# Nanobody mutants against an ArnR1-like winged helix-turn-helix domain

The target is an ArnR1-like winged helix-turn-helix domain-containing protein from an unclassified Methanosphaera.

Target sequence: MVMDITKSILRSLLVNQEVGTIISSKKFNKLQIWKEEVTPYLEKLQNMGYIDSYRKSMGIKFKILKPISLNTISNL

Starting nanobody, numbered sequentially like the target: QVQLQESGGGVVGPGGSLRLACAFSGRVSLIKYVAWFRQTPGEERDFVAAIRYRTGSASYGDFVEGRFTITRDNAKNTVNLQMNFLKPEDTADYYCAAILRISPPTRAGYWGQGTQVTVSS

Predicted complex (target, then binder):
């Protein structure tokens, strides 16, 4: 079985998050070594309305707007 | 192409320690990131830890809570996961995986076959 490593990381971080949860730059910083890999997927999620990303004084945050399922990540 | 082989799994009591190793062969100069994941039956693989192969910069999943340390050994072409203060909920199959620096990047990773860790009283 071949799995997309970047999607596997995103599943671990985004699936099971309640709508309205804000994921801060500290949690995003745990993705720092994957940032160039995850950014295109985060942009897709934002374009599809699943997240809203924004800057704050302490860095980048994003808010969960719609439930993210395993199928959501698989279809990216 | 890169081949990955995990080792070091086993059975320990709560609070115990294990050291997992992921050995690489093939075109190891292409390795960009190495990661550990774990999986329990019926669930998707969970992110445990990752290391940028060239710099040694590491990151960890939230549940690790400072108990695990990922390191590399360039002389042996291995990446190790030191697991301390093990809990029964750490029981899982542990997989290493590699992302290679290739263009265009593949989304399929190179995976090992897994090594079982069991934490029981």
């Amino acid at each position: 079985m071949v799995m997309d490593i970047t999607k596997s990381i995103l599943r671990s971080l985004l699936v099971n998050q309640e709508v309205g949860t804000i994921i801060s730059s500290k949690k995003f910083n745990k993705l720092q070594i994957w940032k160039e890999e995850v950014t295109p997927y985060l942009e897709k999620l934002q374009n599809m309305g699943y997240i809203d990303s924004y800057r704050k004084s302490m860095g980048i945050k994003f808010k969960i707007l719609k439930p993210i399922s395993l199928n959501t990540i698989s279809n990216l | 192409q890169v081949q990955l082989q995990e080792s070091g799994g086993g059975v320990v009591g709560p609070g115990g320690s294990l050291r997992l190793a992921c050995a690489f062969s093939g075109r190891v100069s292409l390795i960009k990131y190495v990661a550990w994941f774990r999986q329990t039956p019926g669930e998707e693989r969970d992110f445990v830890a990752a290391i940028r192969y060239r710099t040694g910069s590491a990151s960890y999943g939230d549940f690790v809570e400072g108990r695990f340390t990922i390191t590399r050994d360039n002389a042996k072409n291995t990446v190790n996961l030191q697991m301390n203060f093990l809990k029964p909920e750490d029981t899982a199959d542990y997989y290493c995986a590699a992302i290679l620096r290739i263009s265009p990047p593949t989304r399929a990773g190179y995976w090992g076959q897994g090594t079982q860790v069991t934490v029981s009283s």

Every structure and binding outcome here comes from prediction, not measurement.

## Tyr33Phe/Gly109Ile

These replacements fall in CDR1 and CDR3 of the starting nanobody, which has no reliable pose and so no known contacts. Is this mutant predicted to be the better binder?

No, it is predicted to be worse, and the starting design remains the baseline. The mutant also fails to dock convincingly, so contacts cannot explain the decline.

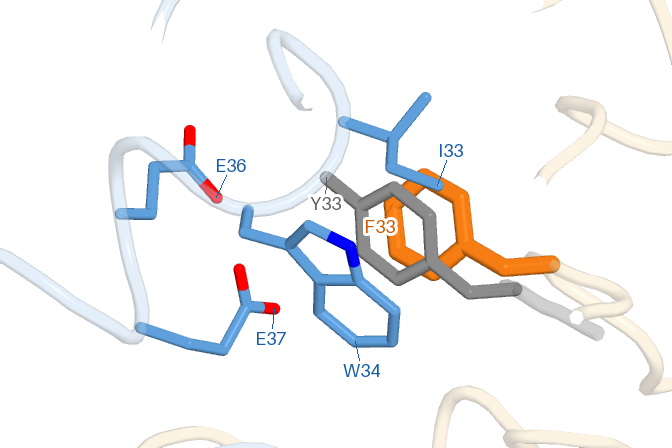
Tyr33Phe, with the old side chain gray, the new one orange, and target Ile33, Trp34, Glu36 and Glu37 blue. Throughout, dashed lines are the polar contacts of just the one model drawn; a bond that most other predictions lack is treated as absent in the text.

## Tyr33Leu/Arg52Ser

Two large side chains in CDR1 and CDR2, neither with established contacts, become smaller. Can I order this mutant without worrying about losing binding?

Yes, predicted binding improves greatly, and this becomes the baseline. A credible pose appears, with binder Leu33 against target Leu31 and Ile33, and binder Ser52 against the same Leu31. Less bulk may let this hydrophobic patch settle in, though neither replacement can be credited alone.

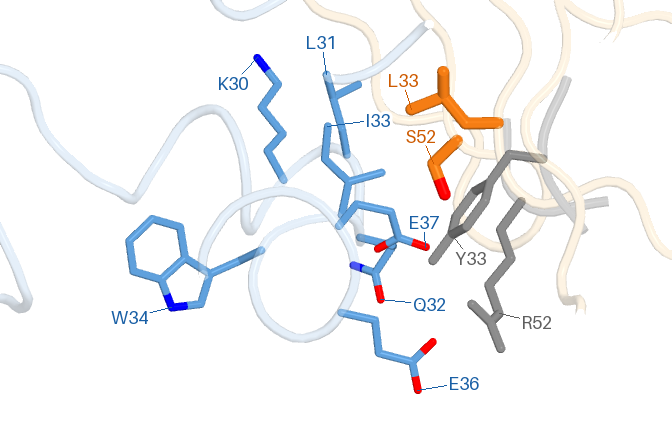
Tyr33Leu/Arg52Ser with target Leu31, Gln32 and Ile33.

## Ile99Leu

In CDR3, Ile99 rests against target Ile5. Is predicted binding diminished when it becomes leucine?

No, it is enhanced, and the baseline takes on Leu99. The leucine lies against target Glu37, while binder Ser59 and Gly109 gain hydrogen bonds to the backbone of target Lys27 and Met3, respectively. Moving the side chain's branch point probably lets the wider interface seat better.

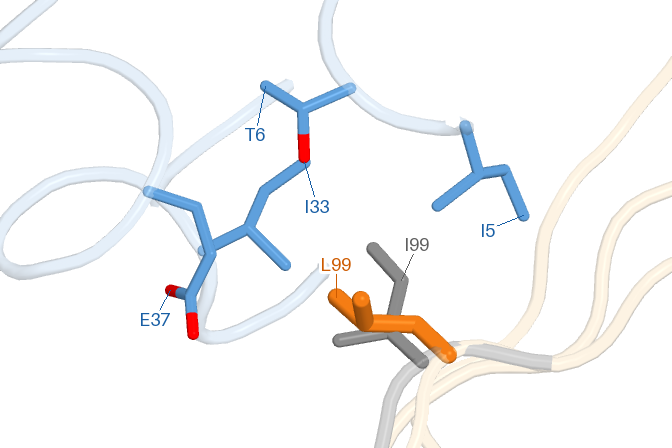
Ile99Leu with target Ile5, Thr6, Ile33 and Glu37.

## Lys32Tyr/Ser52Ile

Lys32 in CDR1 forms salt bridges with target Glu36 and Glu37 and hydrogen-bonds to the backbone of target Gln32. Ser52 touches target Leu31. What do these replacements do to predicted affinity?

They lower it sharply, so the baseline stands. Binder Tyr32 keeps the backbone bond but forms no salt bridges. Binder Ile52 still meets target Leu31, but binder Leu33 no longer does. Lost charge, crowding at position 52, or both could be responsible.

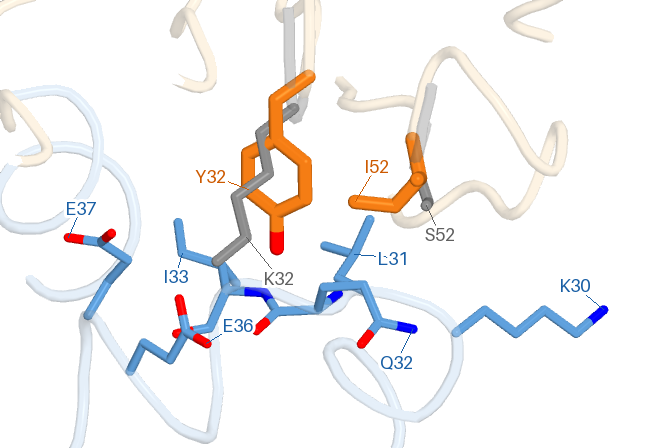
Lys32Tyr/Ser52Ile with target Leu31, Gln32, Glu36 and Glu37.

## Leu33Ile/Leu99Arg

Binder Leu33 contacts target Leu31 and Ile33, and binder Leu99 lies against target Glu37. Is this mutant predicted to bind better?

No, it is predicted to bind worse and is set aside. Binder Arg99 pairs with target Glu37, but binder Lys32 loses its bridge to target Glu36. The new isoleucine reaches only target Ile33. One extra charge pair apparently cannot cover these losses.

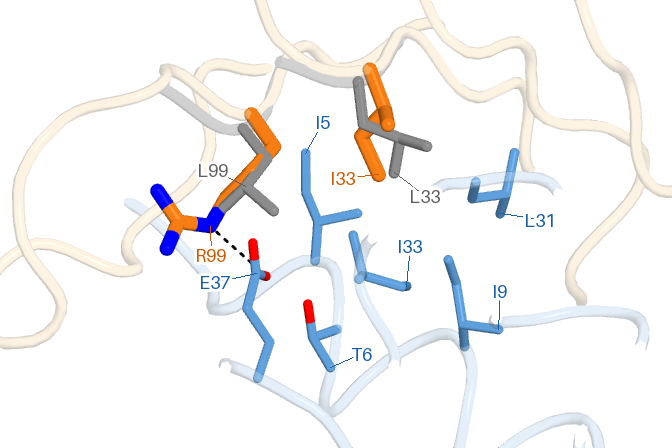
Leu33Ile/Leu99Arg with target Leu31, Ile33 and Glu37.

## Arg54Val

Arg54 in CDR2 hydrogen-bonds to Gln32 in a target loop. Can I swap in valine and expect to keep binding?

No, predicted binding drops, and Arg54 stays. Valine touches the glutamine but its side chain cannot hydrogen-bond, and binder Ser59 loses its hold on target Lys27. A long polar side chain seems better suited to this polar partner.

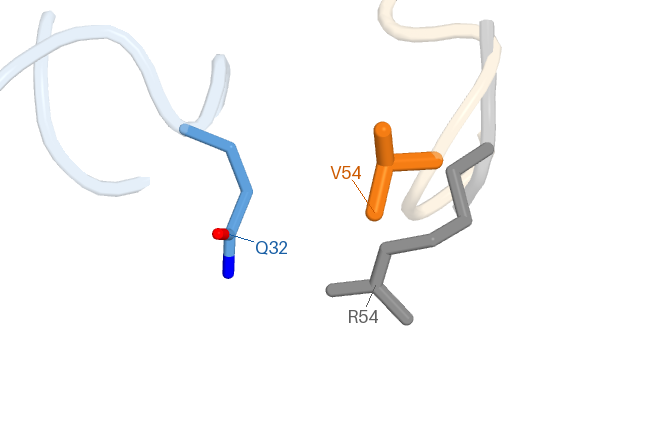
Arg54Val with target Gln32.

## Leu33Pro

Here only binder Leu33, which spans target Leu31 and Ile33, is replaced. Is binding predicted to be diminished?

Yes, severely, and the baseline is unchanged. Proline touches only target Ile33, while binder Ser52 loses target Leu31 and binder Lys32 loses its bridge to target Glu36. Proline has less reach and no backbone NH, so it may both underfill the patch and distort CDR1.

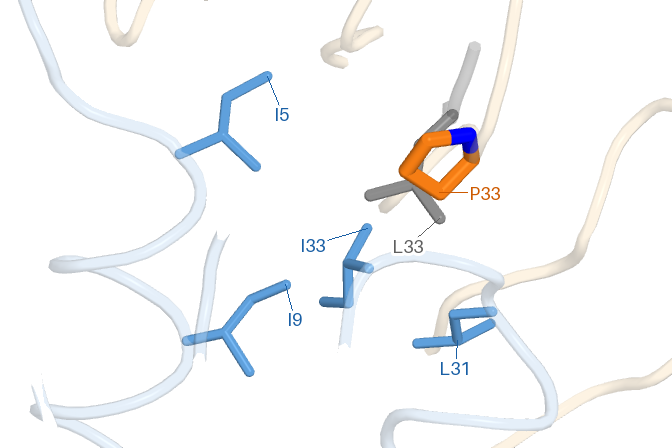
Leu33Pro with target Leu31 and Ile33.

## Leu99Arg

Binder Leu99, lying against target Glu37, now becomes arginine on its own. What does this do to modelled affinity?

It lowers it, so Leu99 stays. The salt bridge to target Glu37 forms again, and binder Lys32 again loses target Glu36. Binder Ala58 also gives up its backbone bond to target Lys30. A positive charge here may compete with Lys32 for the acidic patch.

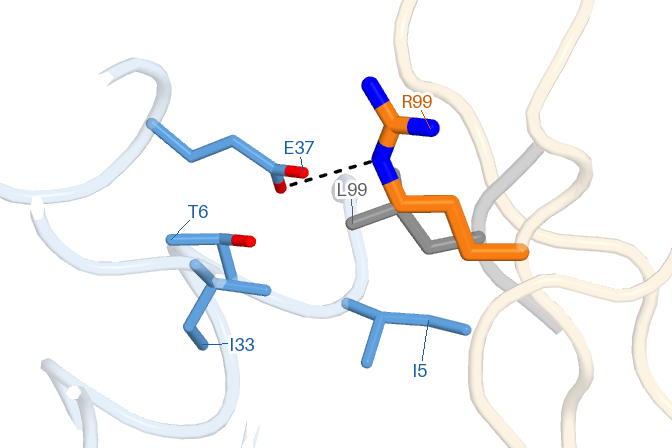
Leu99Arg with target Ile5, Ile33 and Glu37.

## Pro105Gly/Gly109Asn

In CDR3, Pro105 has no lasting target contact, while Gly109 shares a backbone hydrogen bond with target Met3. Is this mutant the better binder in the prediction?

Yes, and it becomes the baseline. Binder Asn109 packs against target Asp4 and Ile5 and hydrogen-bonds to the Ile5 backbone. Binder Arg107 now bridges target Glu36 and Glu37, while binder Lys32 releases Glu36 and binder Leu33 releases target Ile33. Gly105 makes no steady contact but may free the loop to rearrange, so the credit cannot be divided.

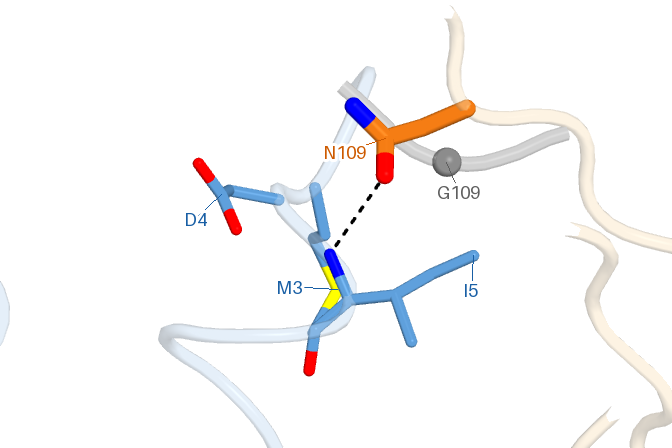
Gly109Asn with target Met3, Asp4 and Ile5.

## Leu33His

Binder Leu33 now packs only against target Leu31. Can I order the histidine mutant without risking binding?

No, binding is expected to drop, and leucine stays. Histidine contacts target Ile33 and Trp34 and hydrogen-bonds to the former's backbone, but binder positions 33, 50 and 52 all lose target Leu31. Enclosing that leucine seems to matter more than the new contacts.

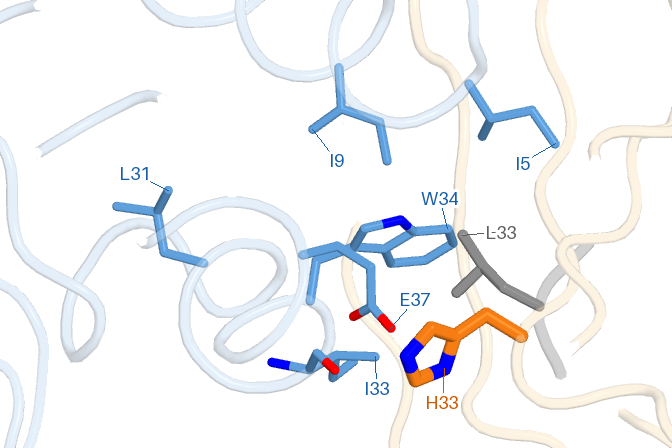
Leu33His with target Leu31, Ile33 and Trp34.

## Thr55Ile

Thr55 in CDR2 leans on target Gln32. Does isoleucine diminish predicted binding?

No, it is essentially undiminished, but with no gain the baseline keeps threonine. Isoleucine leans on the same glutamine, suggesting that the threonine hydroxyl is dispensable.

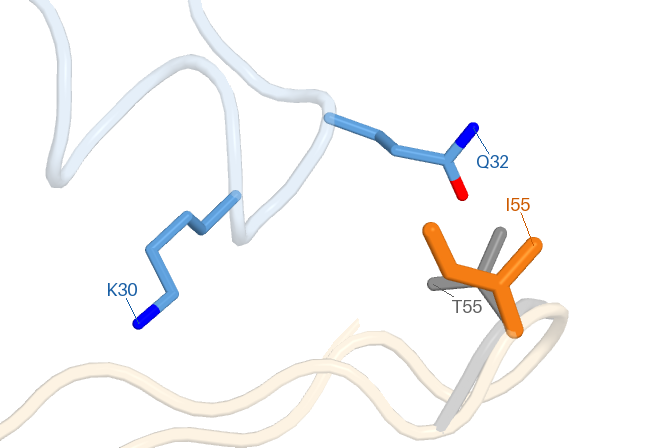
Thr55Ile with target Lys30 and Gln32.

## Ile51Thr/Ser57Thr

In CDR2, Ile51 only grazes target Leu31, and Ser57 touches target Lys30. What does threonine at both positions do to predicted affinity?

Nothing meaningful, and the baseline stands. Binder Thr51 remains peripheral. Binder Thr57 gains a hydrogen bond to the backbone of target Lys30 while binder Ala58 loses one, which may be an even trade.

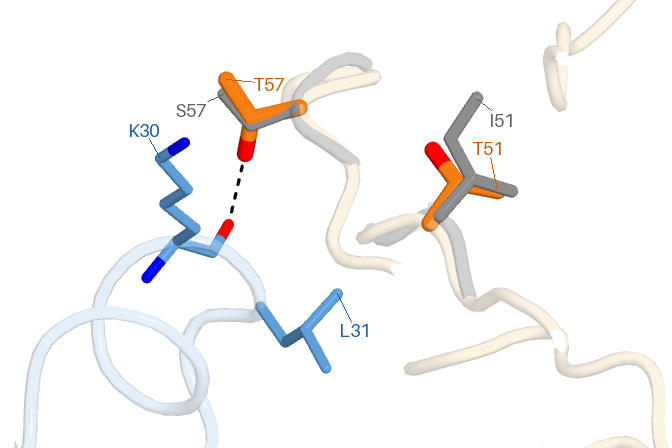
Ile51Thr/Ser57Thr with target Lys30 and Leu31.

## Leu99Ser/Arg107Tyr

Binder Leu99 now just brushes target Ile5, Thr6, Ile33 and Glu37, and binder Arg107 forms salt bridges with target Glu36 and Glu37. Is this mutant predicted to be the stronger binder?

No, it is predicted to be weaker and is dropped. Tyrosine hydrogen-bonds to target Glu36 and packs against Glu37, while serine only skims target Ile5. Neutral contacts probably substitute poorly for charge pairs, though the smaller residue at 99 may also cost something.

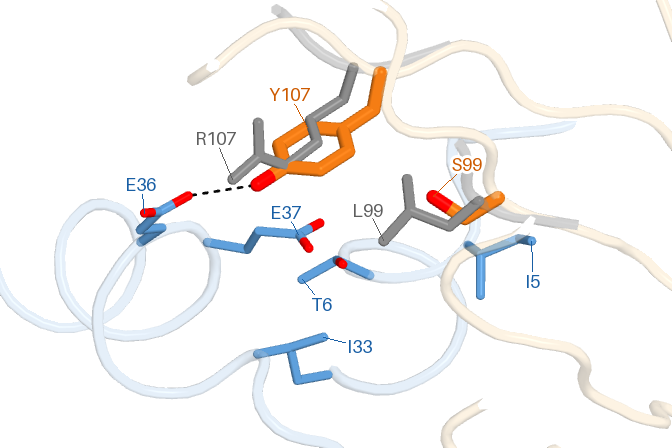
Leu99Ser/Arg107Tyr with target Ile5, Glu36 and Glu37.

## Ala58Ile/Ser59Pro

In CDR2, the Ala58 backbone hydrogen-bonds to target Lys30. Ser59 bonds to the backbone of target Lys27 and touches Lys27 and Leu31. Can I order this pair and expect binding to hold?

No, predicted binding falls, so neither replacement is kept. Binder Ile58 has no stable contact, and binder Pro59 packs against target Lys30 and Leu31 without hydrogen bonding. The loss of both bonds probably loosens this edge of the interface.

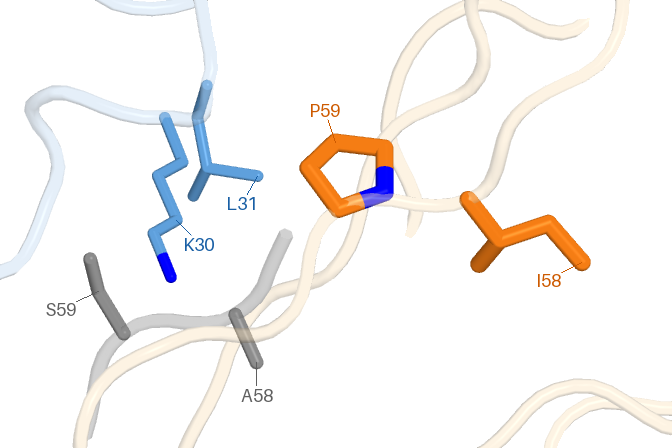
Ala58Ile/Ser59Pro with target Lys30 and Leu31, the old binder laid onto the new pose.

## Lys32Asn/Leu33Phe

Binder Lys32 pairs with target Glu37 and bonds to the backbone of target Gln32, while binder Leu33 covers target Leu31. Is modelled binding diminished in this mutant?

Yes, and the baseline stands. Asparagine offers only a hydrogen bond to target Glu37, and phenylalanine leaves target Leu31 for Ile5, Ile9 and Trp34. Either the missing charge or the redirected packing could explain the drop.

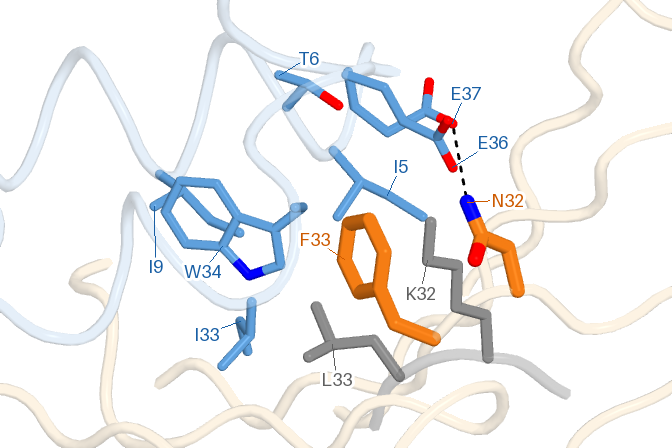
Lys32Asn/Leu33Phe with target Ile5, Ile9, Trp34 and Glu37.

## Ser52Trp/Ala97Phe

Binder Ser52 sits against target Leu31, and Ala97 in CDR3 against target Ile5. What does an aromatic at both sites do to predicted affinity?

It lowers it greatly, and the mutant is discarded. No reliable pose remains. Both small residues lie directly against the target, so one or both rings probably cannot fit.

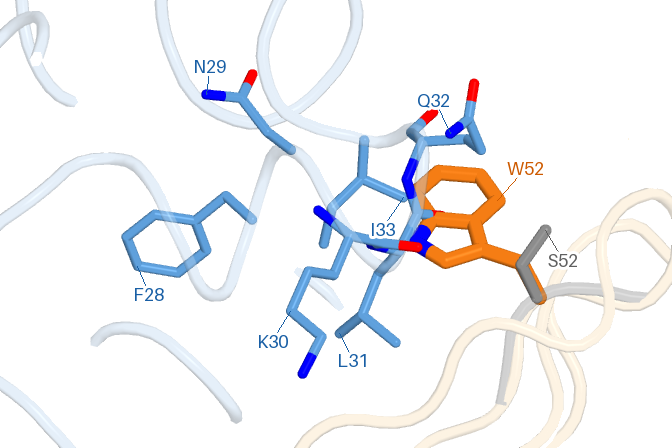
Ser52Trp laid onto the earlier design's pose, with target Lys30, Leu31 and Gln32.

## Lys32His/Ile51Leu

Binder Lys32 holds target Glu37 and the Gln32 backbone, and binder Ile51 is barely in reach of target Leu31. Is this mutant predicted to bind better?

No, it is predicted to be comparable, and the baseline stays. Histidine keeps the backbone bond but loses the salt bridge, and binder Leu51 stays marginal. Binder Arg101 picks up target Glu37, which may compensate for the missing lysine.

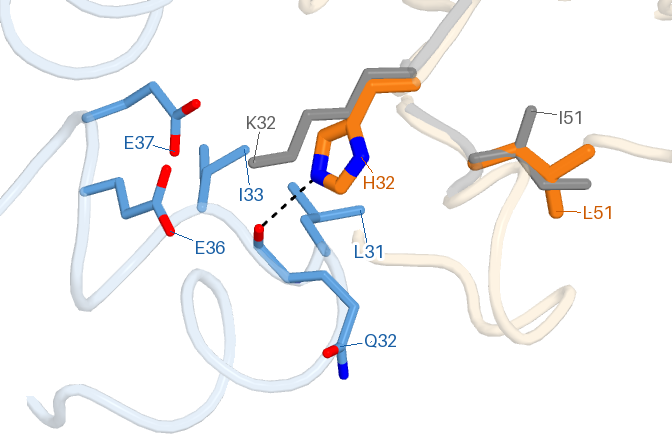
Lys32His/Ile51Leu with target Leu31, Gln32 and Glu37.

## Leu33Phe/Ala58Gln

Binder Leu33 packs against target Leu31, and the backbone of binder Ala58 bonds to target Lys30. Can I order this mutant without expecting a loss?

No, binding is predicted to drop, and it is not adopted. Phenylalanine turns to target Ile33 and Trp34, binder Ala50 and Ser52 lose target Leu31, and glutamine makes no steady contact. This echoes Leu33His, although the lost backbone bond may share the blame.

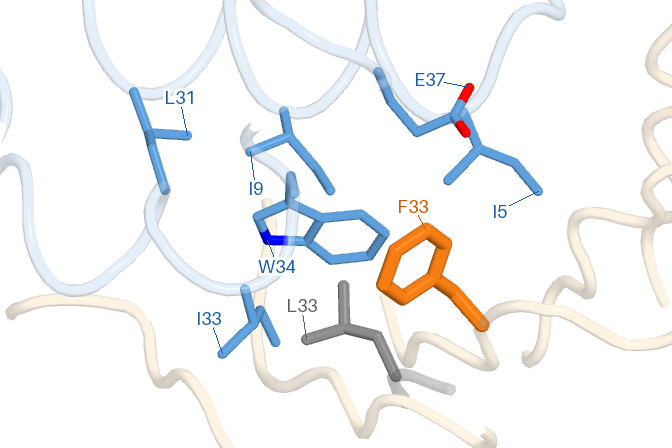
Leu33Phe with target Leu31, Ile33 and Trp34.

## What the target wants from a binder

The best design carries Tyr33Leu/Arg52Ser/Ile99Leu/Pro105Gly/Gly109Asn. It has a confident modelled interface and is predicted to bind far better than the start.

Final sequence: QVQLQESGGGVVGPGGSLRLACAFSGRVSLIKLVAWFRQTPGEERDFVAAISYRTGSASYGDFVEGRFTITRDNAKNTVNLQMNFLKPEDTADYYCAALLRISPGTRANYWGQGTQVTVSS

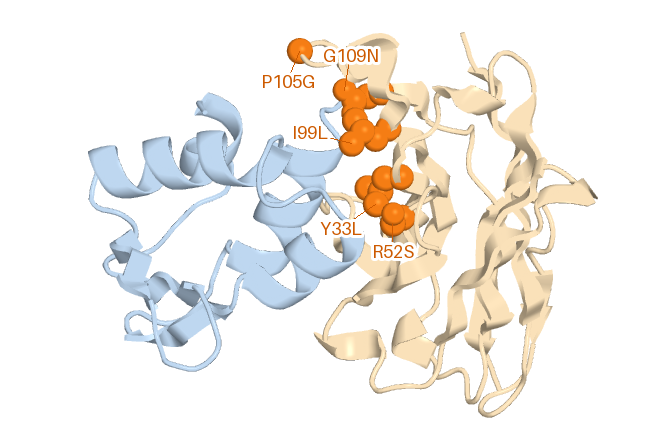
The final complex, with the target pale blue, the binder pale orange and side chains that differ from the start as orange spheres.

The predictions favor snug packing around target Leu31, with leucine at binder position 33 and small residues at 50 and 52. Every replacement of that leucine loses the contact and is predicted to bind worse, whether alone or paired.

Target Glu36 and Glu37 suit positive partners, supplied by binder Arg107 and Lys32, though Arg101 may stand in for the lysine. Binder position 99 favors leucine over isoleucine or arginine. Hydrogen bonds run from binder Arg54 to target Gln32, and from binder Ala58 and Ser59 to target Lys30 and Lys27, respectively.

Target Ile5 is covered by binder Ala97, Asn109 and the framework's Phe37 and Trp111. Other binder framework residues, never varied, extend the interface: Arg45 and Phe47 bond through their backbones to target Arg11 and Ser12, and Asp62 pairs with target Lys27.

Binder positions 51, 55 and 57 appear to tolerate modest changes. The predictions argue against proline or aromatics at 33, extra positive charge at 99, and combinations that add bulk at 52 and 97 or break the hydrogen bonds at 58 and 59.